The starting design was a 64-residue helical minibinder against a putative methyltransferase from Actinomycetes, whose sequence here may represent a single domain.

Target sequence: MSYWTTNVARHPGILRAVPRGCSTALDVGCGDGLLVRKLALVVPEVSGIDKSAEMVTQARSRSGDTFVEGDFLSADLGTYDFICSAAAIHHLDFEAALTRMRDMLRPGGALVVVGLARDASATDWAATIAAAPIVRTVKTVRRAHGPAGMPTVQPRMSYREVRTAARRLLPGVRYRRHVLRRYSLTWQKPS

Starting design: SDIEVYYLSYLINELKDSGKYTDEEIEEIVRKEGRKLGVSEEDIELVLKHWGDVDDVIDALEAR

Folding the sequences together gives this model.
């Protein structure tokens, strides 16, 4: 299963969460800017941030959107109506990153995080096994060409740790476990 | 087994994500598939109650 094909498969869900009238968006861990370019079709001002100089160079070559090279936790960034992150937060301190995303949202803004979690319990492994028929079907349908062999850092947080921390930091957050060791967080900041 | 119950929860999510089905159609598909797999009516209803939240299903099964 391609890491990129799996991550791109989550983009439609992220795009559906963009609020009506959204003026500004940020993609945390934007890579070569694919999701930024998709967001730019429906949001007037879109920015991406990534720590990889190579990725930011590629992103800048592919669109005129704003790309920042830097560490999300320390970079000088603004405030946004929509913040998303796909397959990037496991590279960061989870609570620090989520706190900063929350604080950078304008009132009424929306946050979507799609991340990776660790199978920590026998139940987690059973749920991973239970997903196998769906994973086989998705692989067949969503065959895509992407950067093969791109290195990934393995996630440190279990599903339970993610759910617990997210519910504490983002009251009312919607947490969902997905196939292929993914979870999603969807949250609207109070007005 | 619990594996089939978790599978039904993931099935809800995939059917929702496809954009091809109403909630009512998804419910019918899940009931049919659950019965085919030998999942009890109680567990099918639990899956439908939590509507694709595998972790809520896990918590409910562990509590009983």
């Amino acid at each position: 299963m391609s890491y990129w094909t799996t991550n791109v498969a989550r983009h439609p869900g992220i795009l559906r969460a963009v609020p009506r009238g959204c003026s500004t968006a940020l993609d945390v861990g934007c890579g070569d800017g694919l999701l930024v370019r998709k967001l730019a079709l429906v949001v007037p001002e879109v920015s991406g941030i990534d720590k990889s100089a190579e990725m930011v160079t590629q992103a800048r070559s592919r669109s005129g959107d704003t790309f920042v090279e830097g560490d999300f936790l320390s970079a000088d960034l603004g405030t946004y109506d929509f913040i998303c992150s796909a397959a990037a937060i496991h590279h960061l301190d989870f609570e620090a990153a989520l706190t900063r995303m929350r604080d950078m949202l304008r009132p009424g803004g929306a946050l979507v995080v799609v991340g990776l979690a660790r199978d920590a319990s026998a139940t987690d492994w059973a749920a991973t096994i239970a997903a196998a028929p769906i994973v086989r079907t998705v692989k067949t349908v969503r065959r895509a060409h992407g950067p093969a062999g791109m290195p990934t850092v393995q996630p440190r947080m279990s599903y339970r740790e993610v759910r617990t921390a997210a519910r504490r930091l983002l009251p009312g957050v919607r947490y969902r476990r997905h196939v292929l060791r993914r979870y999603s967080l969807t949250w609207q900041k109070p007005s | 087994s619990d594996i089939e119950v978790y599978y039904l929860s993931y099935l809800i999510n995939e059917l929702k994500d496809s954009g091809k089905y109403t909630d009512e159609e998804i419910e019918e598909i899940v009931r049919k598939e659950g019965r085919k797999l030998g999942v009890s009516e109680e567990d099918i209803e639990l899956v439908l109650k939590h509507w694709g939240d595998v972790d809520d299903v896990i918590d409910a099964l562990e509590a009983r």

All structures and changes in binding were computed, and none was checked by experiment.

Helix 1 of the binder laid Ile3, Tyr6, Tyr7 and Tyr10 against an alanine-rich target surface running from Thr123 to Ile134. Helix 4 presented Asp55, Asp56 and Asp59 to a basic patch around target Arg163 and Arg177. Each candidate was built from and compared with the reference, the best design at that point.

## Candidate 1

Glu14→Met changed a residue lying against target Ile134. Asp55→His replaced one that formed a salt bridge with target Arg177 and a hydrogen bond with Tyr175. Predicted binding placed the pair far below the reference. No reliable complex emerged. Losing negative charge beside the arginines was a plausible cause, although neither mutation was tested alone.

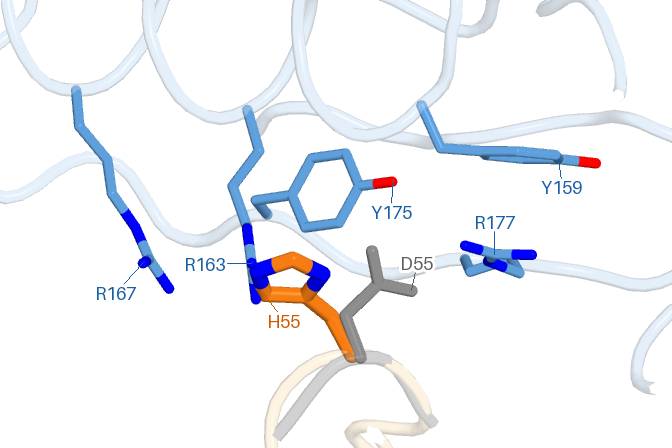
Asp55→His, overlaid on the earlier pose near target Arg163, Tyr175 and Arg177, with the old side chain gray, the new one orange and target residues blue. Throughout, dashed lines are the polar contacts of just the one model drawn; some don't hold up in repeat predictions, and the text doesn't count them.

## Candidate 2

Tyr7→Phe, Tyr10→Val and Asp55→Trp altered residues touching, respectively, target Pro133 and Ile134, a surface including Ala131 and Val179, and the basic patch. Swapped into the reference, they severely impaired modelled binding. The binder could not be placed with confidence. Valine may have been too short to replace the ring, and tryptophan could not keep the salt bridge.

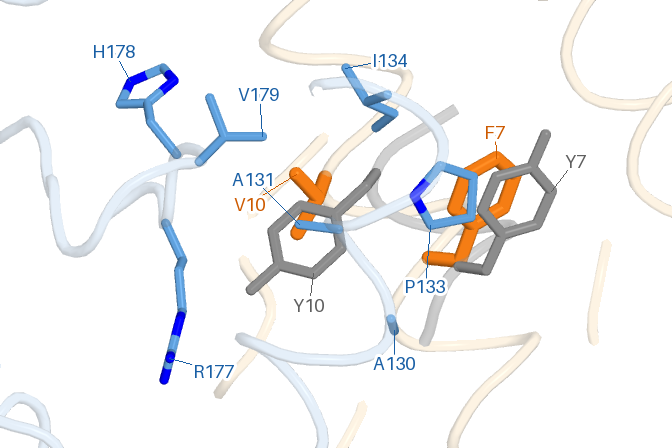
Tyr10→Val and Tyr7→Phe near target Ala131, Pro133, Ile134 and Val179.

## Candidate 3

Ile3→Trp enlarged a contact with target Ala130, and Tyr10→Phe removed the hydroxyl from a ring spanning target Ala127, Ala131 and Arg177 to Val179. Following these mutations, predicted binding was greatly reduced. Both residues kept their partners, so the contacts did not explain a drop this large.

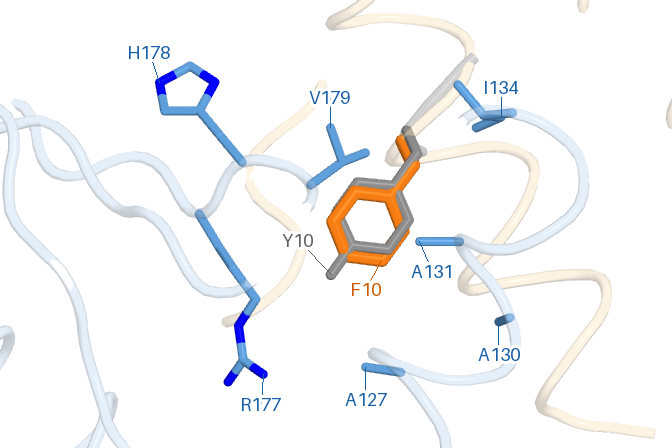
Tyr10→Phe among target Ala127, Ala131, Arg177, His178 and Val179.

## Candidate 4

Leu11→Phe and Gly52→Ile changed residues that only grazed target Ile134 and Arg176, respectively. The candidate was expected to be a much worse binder. Ile52 gained a backbone hydrogen bond to target Arg176, but binder Asp55 now lay near target Asp124. That repulsion, or strain from replacing a flexible loop glycine, may have contributed.

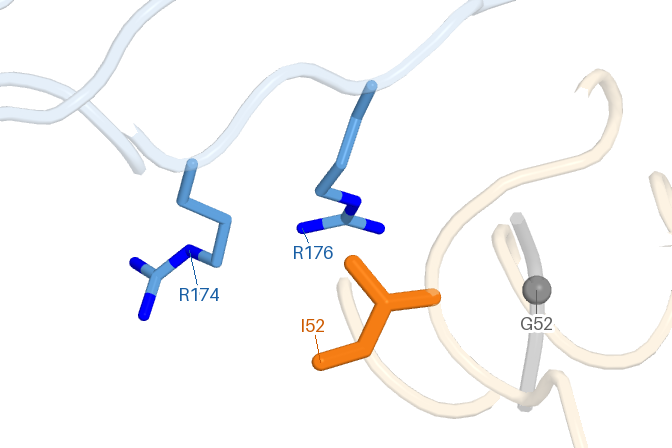
Gly52→Ile near target Arg174 and Arg176.

## Candidate 5

Val54→Glu altered a marginal contact with target Arg177, and Asp59→Glu lengthened an acid paired with target Arg163. With both in place, the binder was predicted to underperform the reference by a wide margin. No dependable pose was found and the cause remained unclear, though adding acid near the arginines was evidently not sufficient.

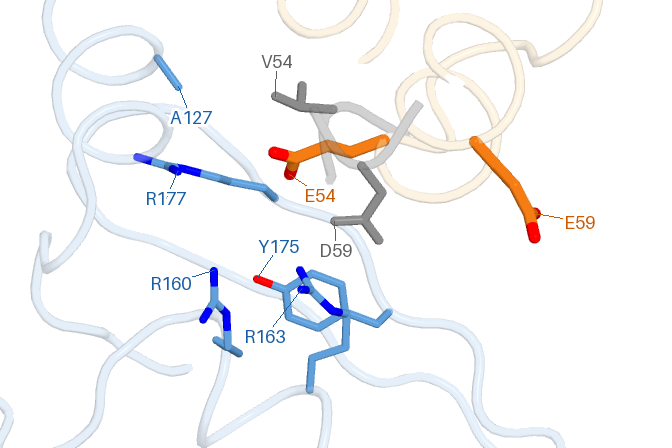
Val54→Glu and Asp59→Glu near target Arg160, Arg163 and Arg177.

## Candidate 6

Ile58→Trp and Glu62→Asp changed two residues that met target Thr123, by packing and by a hydrogen bond, respectively. The calculation put them far below the reference. The binding geometry was uncertain. Tryptophan may have crowded the site, or the shorter acid may have failed to reach the threonine.

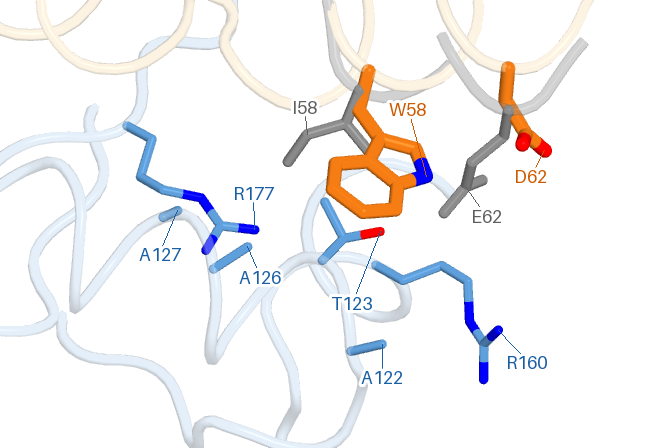
Ile58→Trp and Glu62→Asp near target Thr123, Ala126 and Ala127.

## Candidate 7

Tyr10→Phe, at the ring between target Ala127 and Val179, was combined with Asp59→Thr, at a salt bridge to target Arg163. Introduced together, they weakened predicted binding. Phe10 retained the packing, whereas Thr59 scarcely reached the arginine. The lost charge pair was a likely cost, and the missing tyrosine hydroxyl may also have mattered.

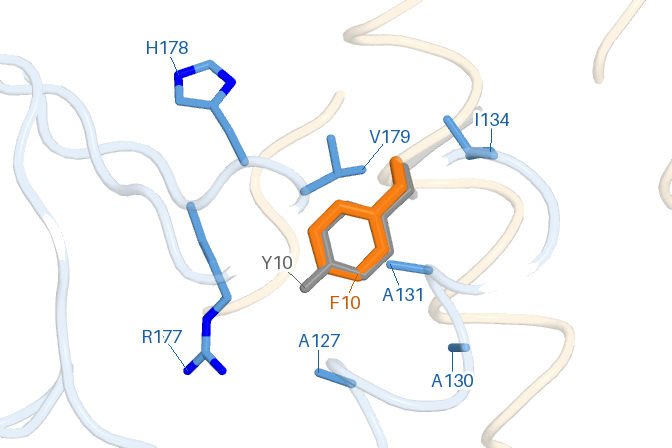
Tyr10→Phe beside target Ala127, Ala131 and Val179.

## Candidate 8

Ile3→Phe, Lys16→Arg and Asp17→Glu changed a contact with target Ala130, a positive charge near target Arg176 and a salt bridge to target Arg10, respectively. Afterwards, computed binding was essentially unaltered, and the mutations were not kept. Phe3 added target Ala126 and Ile129, and Glu17 paired with target Arg16, but binder Arg16 faced both Arg174 and Arg176 of the target. Repulsion may have offset the extra packing.

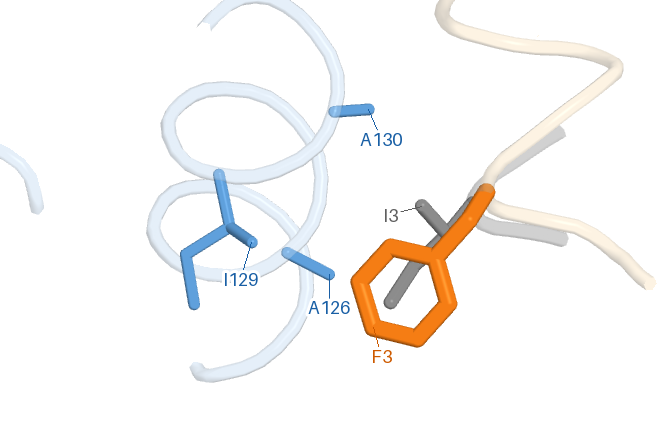
Ile3→Phe against target Ala126, Ile129 and Ala130.

## Candidate 9

Lys16→Glu reversed the charge near target Arg176, and Asp17→Trp replaced the acid paired with target Arg10. This was predicted to be a better binder and became the reference. Glu16 formed a salt bridge with target Arg174, while Trp17 nestled against target Arg10, Gly13, Val114, His178 and Ser184. Binder Glu14 took over the pairing with target Arg10. Charge complementarity and broad aromatic packing probably helped, but their shares were not separated.

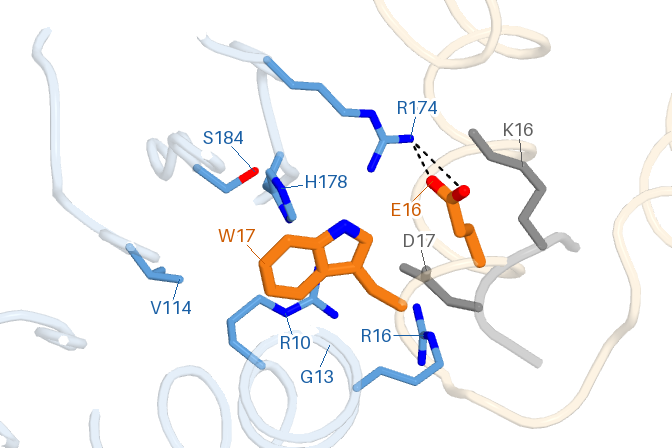
Asp17→Trp and Lys16→Glu among target Arg10, Val114, Arg174 and His178.

## Candidate 10

Ile3→Phe, at a residue now touching target Ala126 and Ala130, came with Val5→Leu and Leu46→Phe, at positions without persistent target contact. With all three in place, the binder outperformed the reference in the prediction and replaced it. Phe3 also reached target Ile129, while the other two stayed off the interface. The ring plausibly covered more nonpolar surface, although it had also appeared in the neutral candidate 8, and effects within the binder were possible.

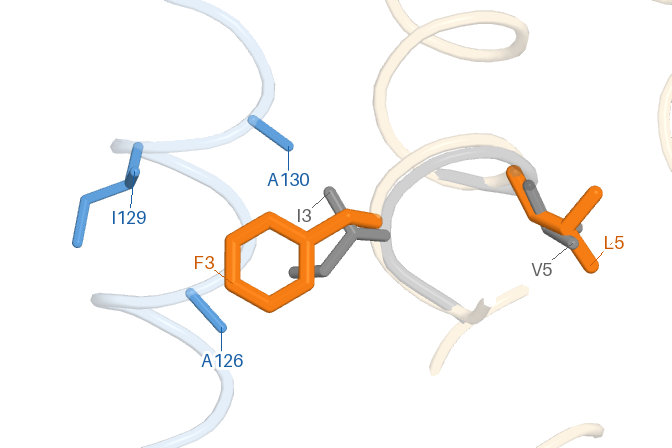
Ile3→Phe and Val5→Leu, with target Ala126, Ile129 and Ala130.

## Candidate 11

Asn13→Ser shortened a residue resting on target Arg176, while Asp55→Asn and Asp59→Thr neutralized the partners of target Arg177 and Arg163. Modelling ranked the candidate far below the reference. Ser13 kept a hydrogen bond to the target backbone, and Asn55 bonded to target Asp124, Tyr175 and Arg177, but both salt bridges vanished. Neutral hydrogen bonds appeared to be poor substitutes for charge here.

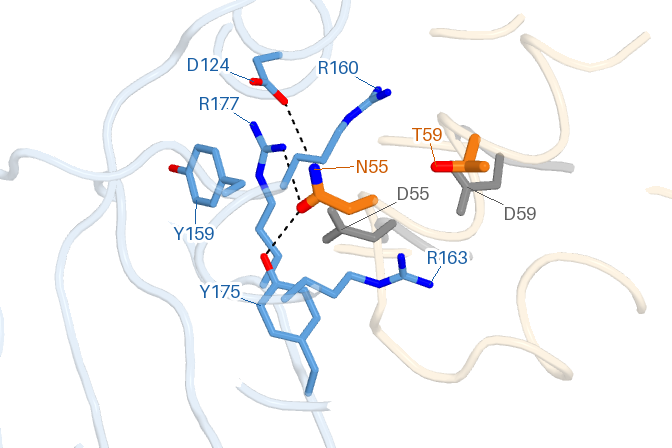
Asp55→Asn and Asp59→Thr near target Asp124, Arg163, Tyr175 and Arg177.

## Candidate 12

Tyr6→Leu and Trp17→His replaced the rings covering the target alanines and the site around target Val114, and Gly52→Glu altered the loop skirting target Arg176. Placed in the reference, they sharply impaired predicted binding. No convincing arrangement was obtained. Reduced packing or the loss of the loop glycine could have been responsible.

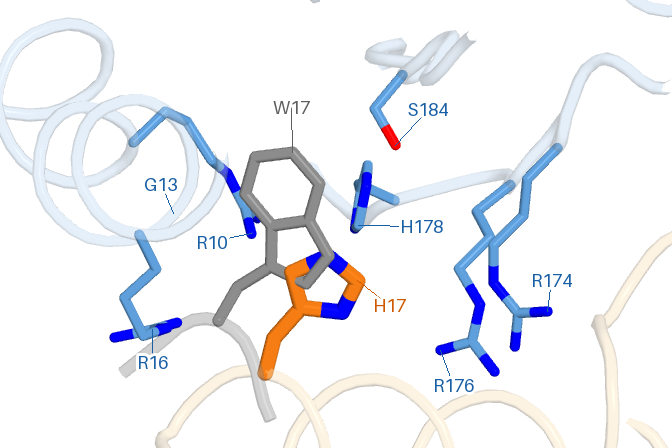
Trp17→His near target Arg10, Gly13, His178 and Ser184.

## Candidate 13

Glu14→Asp shortened an acid that paired with target Arg10 and touched Ile134 and Val179. Trp51→Lys changed a loop residue with a backbone hydrogen bond to target Arg176. Following these mutations, predicted binding was enhanced, and both were carried forward. Asp14 kept the salt bridge and the Ile134 contact, Lys51 kept the backbone bond, and binder Asn13 gained a hydrogen bond to target His178. That bond may have helped, since the mutated residues' own contacts did not explain the gain.

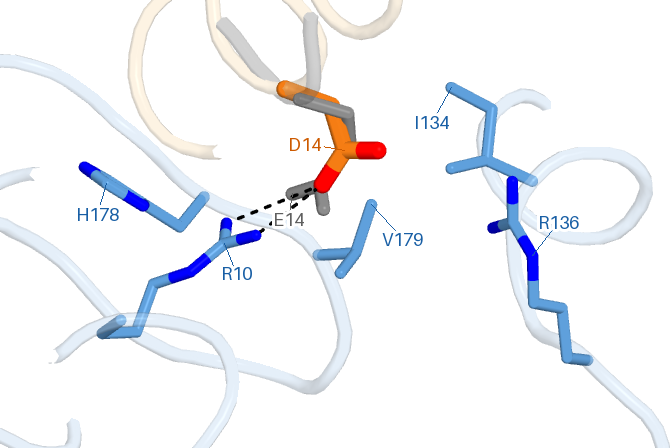
Glu14→Asp near target Arg10, Ile134 and Val179.

## Candidate 14

Tyr6→Glu replaced the ring on target Ala126, Ala127 and Ala130, and Ser18→Glu changed a residue brushing target Pro12. The prediction marked this as a much poorer binder. Glu6 held no stable contact, Glu18 made only glancing ones, and binder Phe3 and Tyr7 lost packing. A charge facing the alanines probably loosened this end of helix 1.

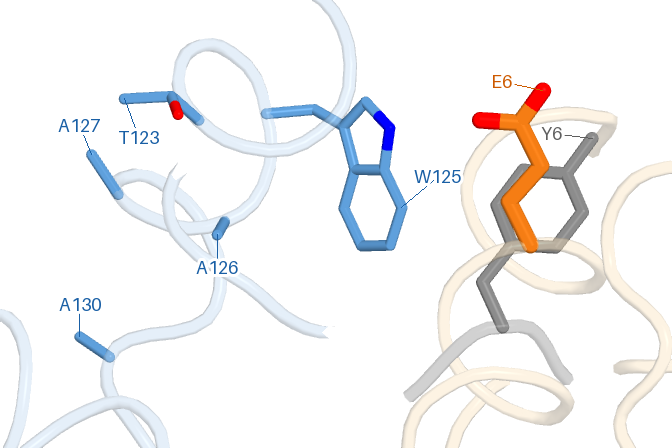
Tyr6→Glu beside target Ala126, Ala127 and Ala130.

## Candidate 15

Trp17→Glu removed the ring from the site around target Val114, and Asp59→Trp replaced an acid bridging target Arg160 and Arg163. Carrying both, the binder fell far short of the reference in computed binding. Glu17 paired with target Arg10 but no longer covered Gly13, Val114 or Ser184, and Trp59 lay against target Tyr159 and both arginines. The new contacts apparently could not replace the lost packing and salt bridges.

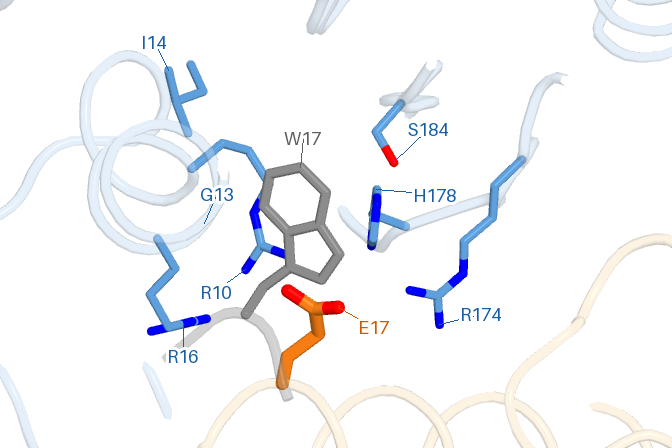
Trp17→Glu near target Arg10, Arg16 and His178.

## Candidate 16

Asn13→Gln lengthened a residue contacting target Arg176 and His178, and Trp17→Glu removed the ring packed beside target Gly13 and Val114. Predicted binding placed this pair far below the reference. Gln13 kept similar contacts, while Glu17 only paired with target Arg10, which binder Asp14 no longer did. Loss of tryptophan packing was the likeliest explanation.

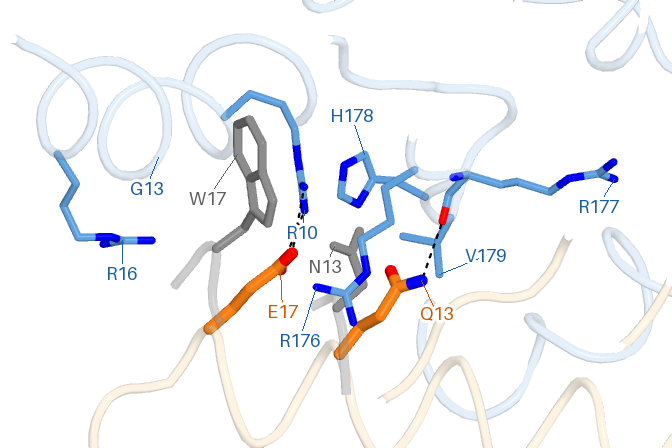
Trp17→Glu and Asn13→Gln near target Arg10, Arg176 and His178.

## Final design and target preferences

Candidate 13 was the best design, with predicted binding far better than at the start. It carried Ile3→Phe, Val5→Leu, Glu14→Asp, Lys16→Glu, Asp17→Trp, Leu46→Phe and Trp51→Lys.

Final design: SDFELYYLSYLINDLEWSGKYTDEEIEEIVRKEGRKLGVSEEDIEFVLKHKGDVDDVIDALEAR

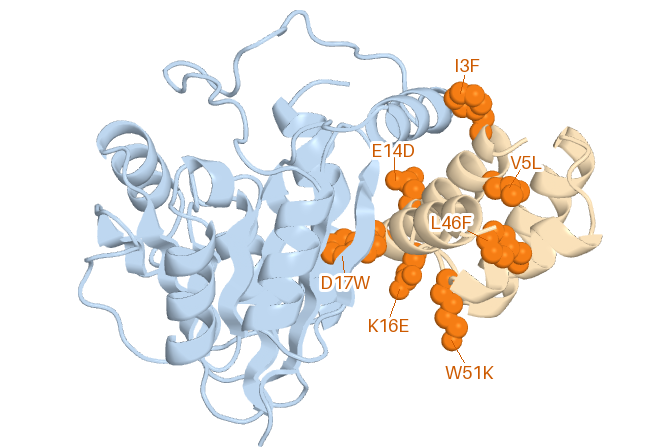
The final complex, with the target pale blue, the binder pale orange and side chains that differ from the start as orange spheres.

Because mutations were always combined, preferences at single positions remained inferences. On helix 1, the predictions favored aromatic residues at binder positions 3, 6, 7 and 10, over the target's alanine-rich surface, and tryptophan at 17, beside target Gly13, Val114 and His178. Around these rings they favored acids facing target arginines: binder Asp14 for Arg10, Glu16 for Arg174, Asp53 for Arg176, Asp55 for Arg177, and Asp59 for Arg160 and Arg163. Binder Asn13 supplied a hydrogen bond to target His178, and binder Ile58 and Glu62 met target Thr123.

The predictions disfavored candidates that replaced the binder's Tyr6, Tyr10 or Trp17, neutralized Asp55 or Asp59, gave Gly52 a side chain, or put tryptophan at position 3 or 58.